# A minibinder against NADH-cytochrome b5 reductase 1

The binder covers a surface of NADH-cytochrome b5 reductase 1 that runs from the target's N-terminal strand, across a second exposed strand, to a patch of helices and loops bearing both aliphatic and charged side chains. All structures and binding effects described here are inferred by computation, not observed in experiments.

Target sequence: MMTATYEKGNISRHVATLNPGDSIRVKGPKGNFLYAPNIVGHLSMIAGGTGIAPMIQVIRAALKNPFDRTTITLIYANVNNEDILLKQDLEELADVHEKRFKIFYVLNNPPPGWKGGVGFVTKDHIKEHFPNPATSDSKLLICGPPPMVAAMKKNLEDLTFPVPNTISKLHDKVFVF

Starting sequence of the 63-residue binder: QEIEITLEELLKLFDRFEVELIQDYDEDSGKFKYYVILMNGKQVYIFQVTKSEMSEVIKKLSQ

Computed backbone of the complex, before any changes:
């Protein structure tokens, strides 16, 4: 494994055995979700940390098309408020597309006066914000750290939602990136 | 071995490599560190980025 640095906007990097469970592939020959306009009536999304990357790609693709009627709800989980990547961009999209895109943030360590979710994404959060893909014209997309993905799979089983396959396919009701 | 590039140069490489975006908890600082990994089968390049730079990477990838 070769190491590169990047400084000034270029950033130095140690040779790392990075925790394999913390990586999220956003571009490559596998794992791409192929979005098409009106693919479903509703897209439900659970993102953690850098797992927002494939989500915002899909969100922008859906929202930029005025003939696309797909609606989207995002649950975005992070530890601290300052860890929320693209918060301003996401909120601008939700403001501009208020009938099509909604966001619910979940933080382990929320600031005072926080109105979003606290702790981890729970079964109650999923039930409150998402339709069940088994009984609706909807899909659920999941991308985040492997411990979060594992916890979401358990939540889906408990809620009798469809459980994702080991390798997600485009037509699956639940797709894990 | 260390290779120094700008953020702009890093973003130009995304067309030639598979990209992985990593959030890794650093126990010493008590904060997340962010990494961009470029892979093309045999080569792996790992760039540590700031949170702000990670946001810019994700924005660029979403265009």

Each candidate is compared with the parent sequence, the best design up to that point. Substitutions always refer to the binder.

## The binder's sheet and the start of its second helix

V49→I + E53→M is predicted to be neutral. Neither original residue has a steady contact, whereas I49 rests against target M2 and M53 grazes target M1. Elsewhere, binder F14 and D15 lose their polar bonds to target K27, so gains and losses may cancel. The parent sequence stays.

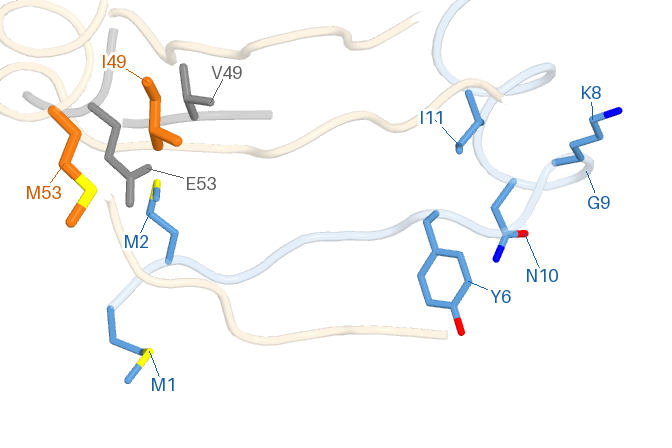
V49→I + E53→M near target M1, M2 and Y6, with old side chains in gray, new ones in orange and target residues in blue. These views use one predicted model apiece and draw its polar contacts as dashes; a bond that most other predictions lack is treated as absent in the text.

With M39→L + E53→L, the modelled interface deteriorates. Position 39 trades a faint contact with target R25 for one with target L18, and L53 reaches target Y6. Binder Y35 loses its packing against target L18, a possible cost that cannot be assigned to either substitution. Both are dropped.

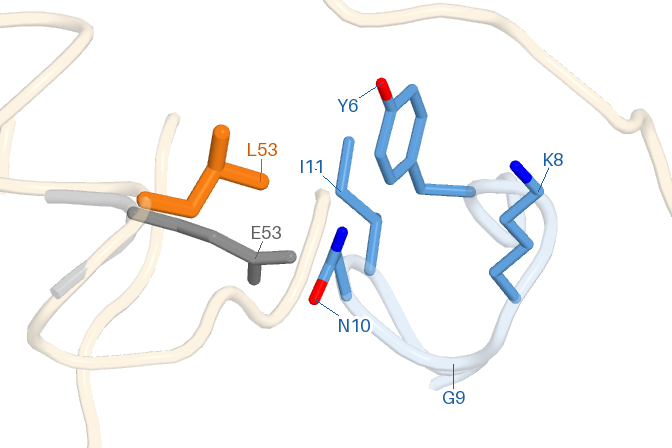
E53→L beside target Y6 and K8 through I11.

E20→Y is predicted to be beneficial. The glutamate forms a salt bridge with target R25; the tyrosine gives this up but lies against both R25 and target S23. A broad ring may suit this exposed strand better than a solvent-exposed charge pair, even though binder F14 and D15 also lose their polar bonds to target K27. This candidate becomes the parent sequence.

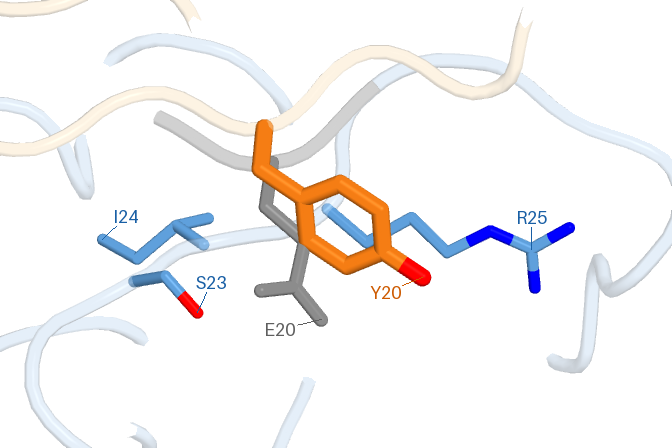
E20→Y with target S23, I24 and R25.

I5→L leaves the modelled interface essentially unchanged and is not kept. Neither isomer touches the target consistently in this comparison, which fits the lack of effect.

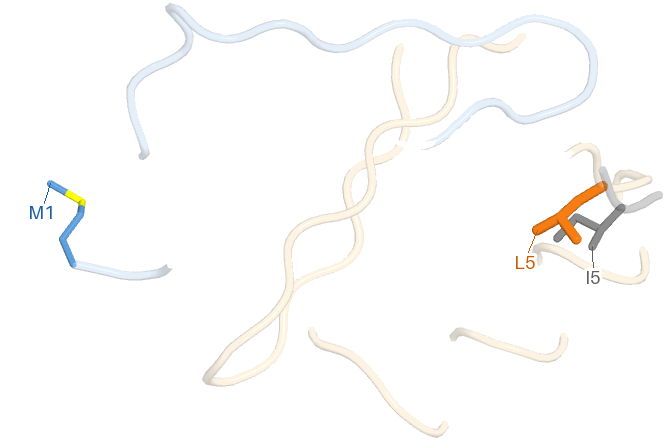
I5→L near target M1.

For I46→L, the prediction is also neutral. Isoleucine contacts target M2 and V15, while leucine meets target H14 and forms a backbone hydrogen bond with target T5. The exchange appears even, and the parent sequence is retained.

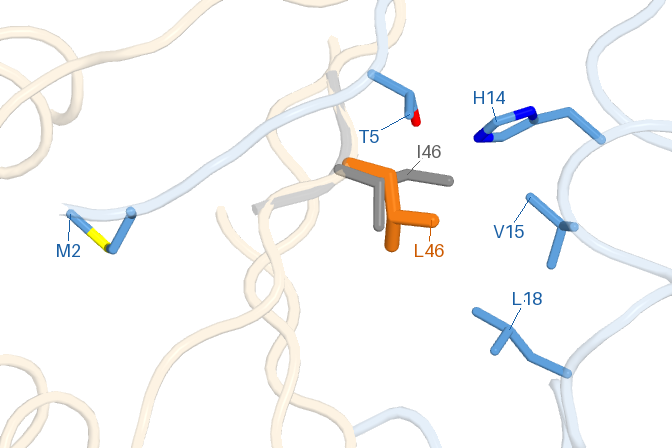
I46→L among target M2, T5, H14, V15 and L18.

## The fourth strand and the helical patch

With K42→D + Q43→E + I46→R + S55→N, the modelled interface improves. The binder shifts, with D42 skimming target G9 and E43 skimming target Y6 and I11. R46 exchanges isoleucine's packing for the backbone bond to target T5 that leucine also makes. Where S55 only brushes target L85 and L86, the longer N55 lies against L86 and hydrogen-bonds to its backbone. These bonds may help anchor the new pose, but no substitution can be credited alone. All four are carried forward.

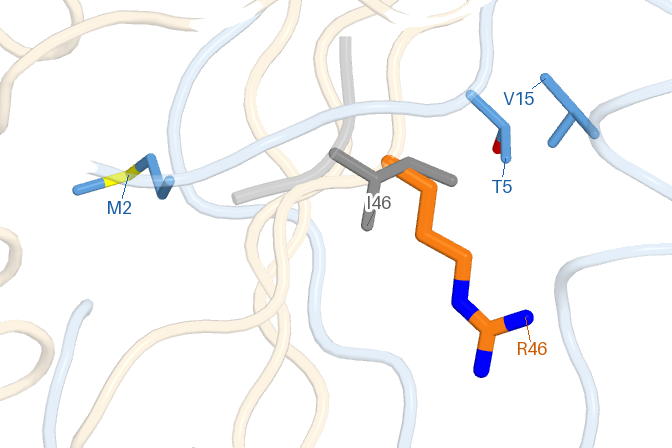
I46→R with target M2, T5 and V15.

M39→L + K59→R has a neutral predicted effect. Position 39 loses a marginal contact with target V15. R59 keeps lysine's packing against target L86 and D89 and adds a salt bridge to D89, yet the pair brings no net gain and is set aside.

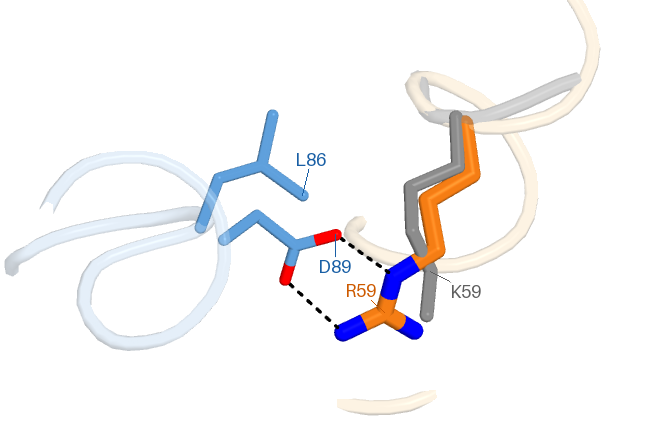
K59→R with target L86 and D89.

V49→I + N55→W is predicted to be strongly deleterious and is discarded. The parent's V49 contacts target M2 and its N55 bonds to target L86, but this candidate has no reliable placement from which to read contacts. Since I49 is tolerated in an earlier pair, crowding by the bulky tryptophan is the likelier, though unproven, cause.

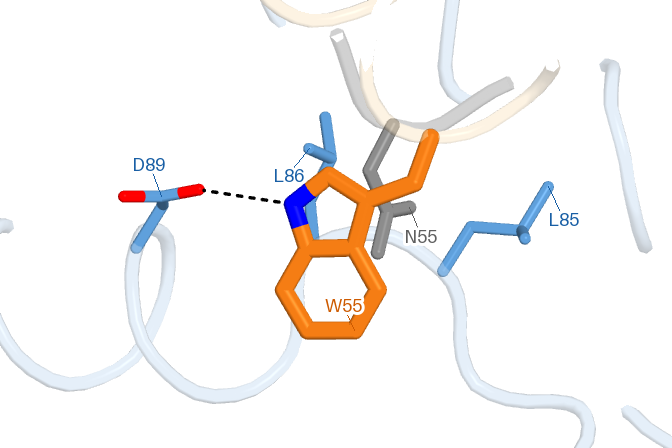
N55→W with target L85, L86 and D89.

Under E43→H + Y45→F, the modelled interface holds level. H43 turns a glancing contact into a hydrogen bond with target Y6 and packing against Y6 and K8. F45 meets target Y6 as tyrosine does, suggesting that the hydroxyl is dispensable. Binder Q1 loses its packing with that ring, perhaps offsetting the gain, and neither substitution is kept.

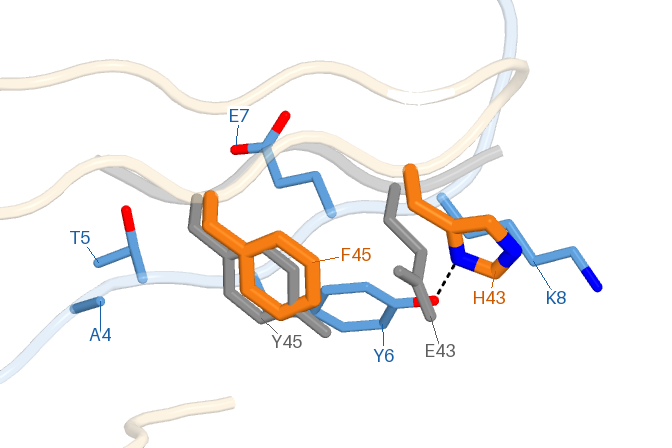
E43→H + Y45→F along target A4 through K8.

M39→V is predicted to make little difference. Valine settles against target I11 in place of methionine's slight contact with target V15, and binder D24 gains a hydrogen bond to target N19. The contacts do not explain the lack of benefit. M39 remains.

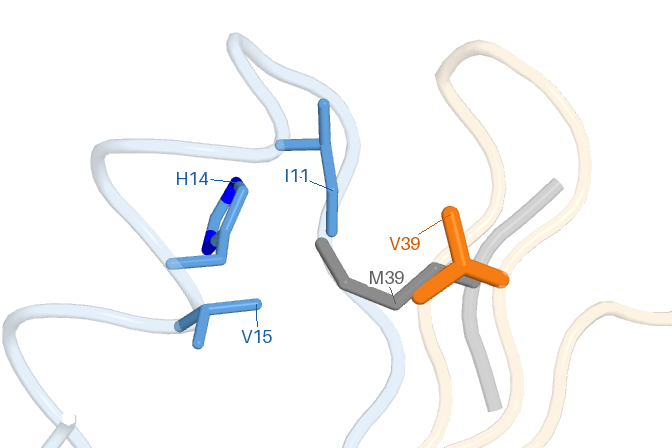
M39→V beside target I11, H14 and V15.

## The second helix and the central strand pairing

S62→G is predicted to be deleterious. Serine nestles against target I56 and Q57 and hydrogen-bonds to target R60; glycine retains only faint contact with Q57 and R60. Losing the side chain probably loosens this end of the helix, and glycine also favors helices less. S62 is retained.

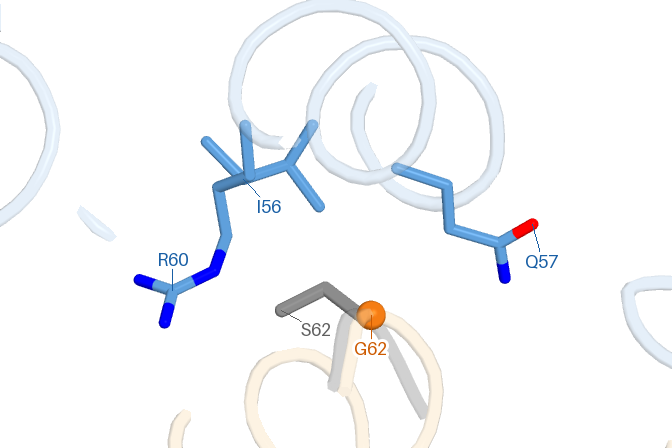
S62→G with target I56, Q57 and R60.

The modelled interface improves with I22→D + K59→R. Binder position 22 goes from packing against target S23 to only skirting target D22, S23 and T50. Its neighbor Q23 now contacts target G49 and T50 and hydrogen-bonds to the T50 backbone, while R59 again bridges to target D89. Because R59 gives no net gain alongside L39, the rearrangement around position 22 may matter, although it is not tested alone. This pair enters the parent sequence.

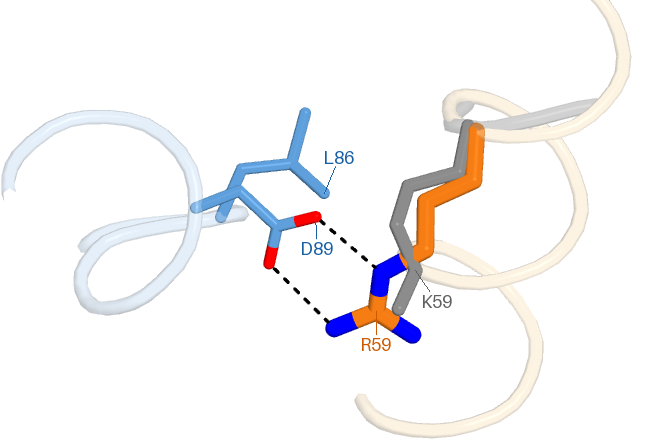
K59→R beside target L86 and D89.

L10→A + E18→S + K51→G + R59→Y is deleterious in the prediction. A10 no longer reaches target M2, and S18 loses glutamate's close fit against target G28 and P29. G51 gives up the hydrogen bond to the backbone of target E82 and most contact with target L85. Y59 still touches target D89 but cannot form the salt bridge. These losses plausibly add up, though their shares are unknown, and the candidate is dropped.

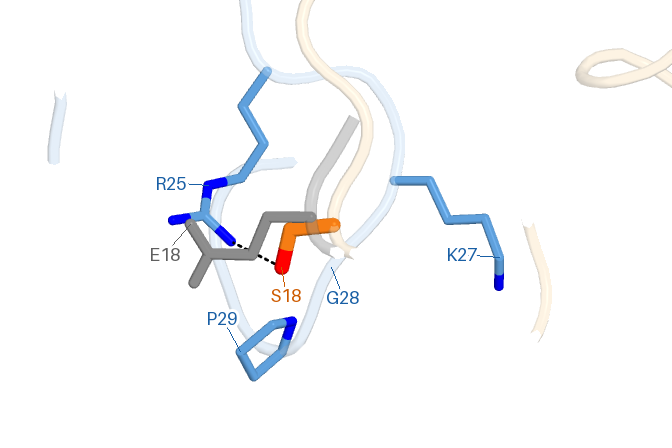
E18→S with target R25, K27, G28 and P29.

After F47→W + L61→K, the modelled interface deteriorates. The pose shifts, and W47 lacks phenylalanine's contact with target A4. L61 lies against target V26 and K27 and bonds through its backbone to target Q57, whereas K61 merely grazes Q57. A larger ring may fit poorly, or a positive charge may be unwelcome near target K27; the pair does not separate these possibilities. The parent sequence stands.

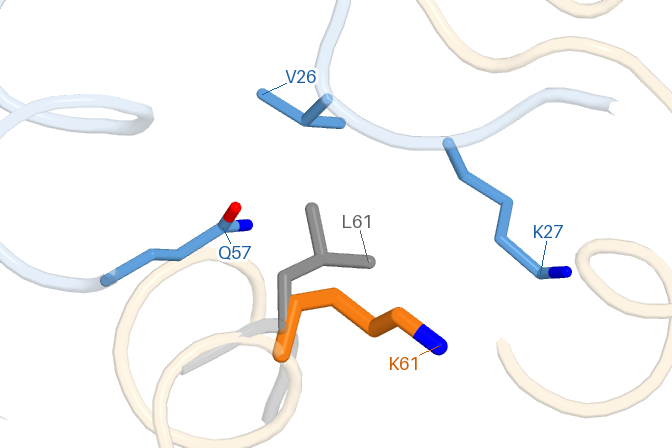
L61→K with target V26, K27 and Q57.

## Along the target's N-terminal strand

E53→R is predicted to be neutral and is not adopted. A slight contact with target M2 becomes a slight contact with target M1, so charge appears to matter little at this peripheral position.

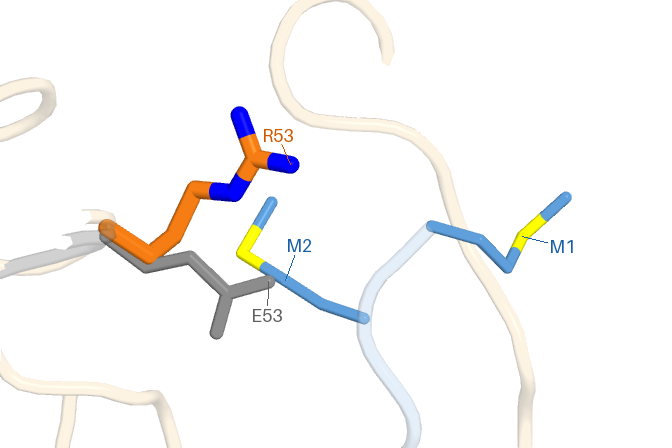
E53→R near target M1 and M2.

With Q1→E, the modelled interface is about the same. Glutamine lies against target Y6 and pairs with its backbone, while glutamate only brushes target T5 and Y6. The loss has no evident cost, perhaps because chain ends fray readily. Q1 stays.

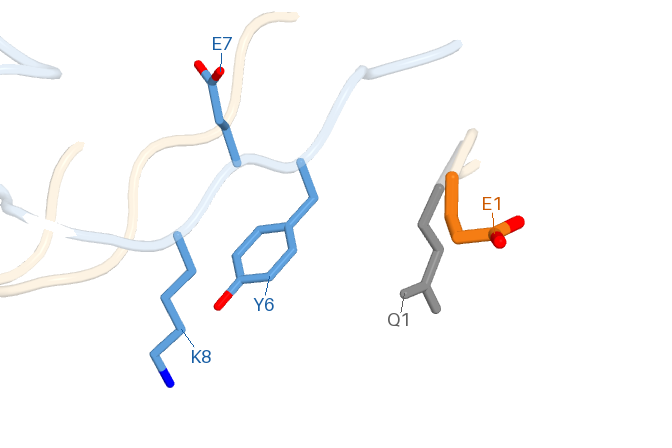
Q1→E beside target Y6, E7 and K8.

## The interface as a whole

The best design carries E20→Y + I22→D + K42→D + Q43→E + I46→R + S55→N + K59→R. It is predicted to be far better than the start, with a confidently modelled interface.

Final binder sequence: QEIEITLEELLKLFDRFEVYLDQDYDEDSGKFKYYVILMNGDEVYRFQVTKSEMNEVIRKLSQ

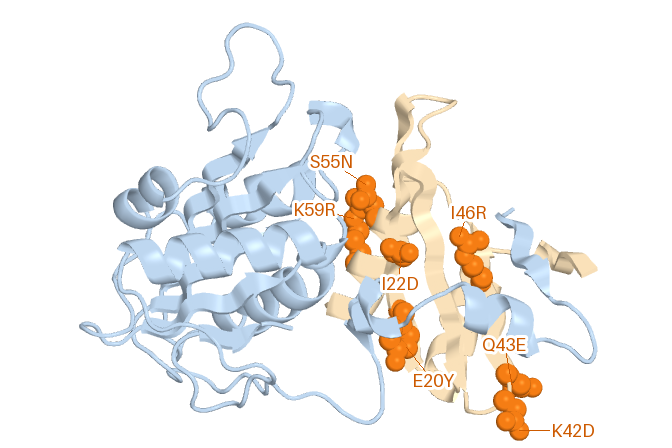
The final complex, with the target in pale blue, the binder in pale orange and side chains that differ from the start as orange spheres.

The predictions favor a binder that pairs backbone to backbone with two target strands. Binder Q1, I3, I5, R46 and Q48 engage target M2 through Y6, while binder V19 and L21 engage target I24, V26 and K27. Nonpolar side chains flank these pairings, with binder L10 against target M2, F47 against target A4 and L61 against target V26. Over target S23 and R25, tyrosine at position 20 is preferred to glutamate.

On the helical patch, the predictions favor hydrophobic binder M54 and I58 against target L85 and L86, bordered by polar partners: binder K51 and N55 for the backbones of target E82 and L86, a basic residue at 59 for target D89, and S62 for target R60. Positions 5 and 43 tolerate the alternatives tried, and position 53 tolerates charge reversal.

Glycine at 62 is disfavored. On evidence from combined substitutions only, so are tryptophan at 47 or 55, lysine at 61, the L39 and L53 pairing, and trimming positions 10, 18 and 51 while removing the charge at 59.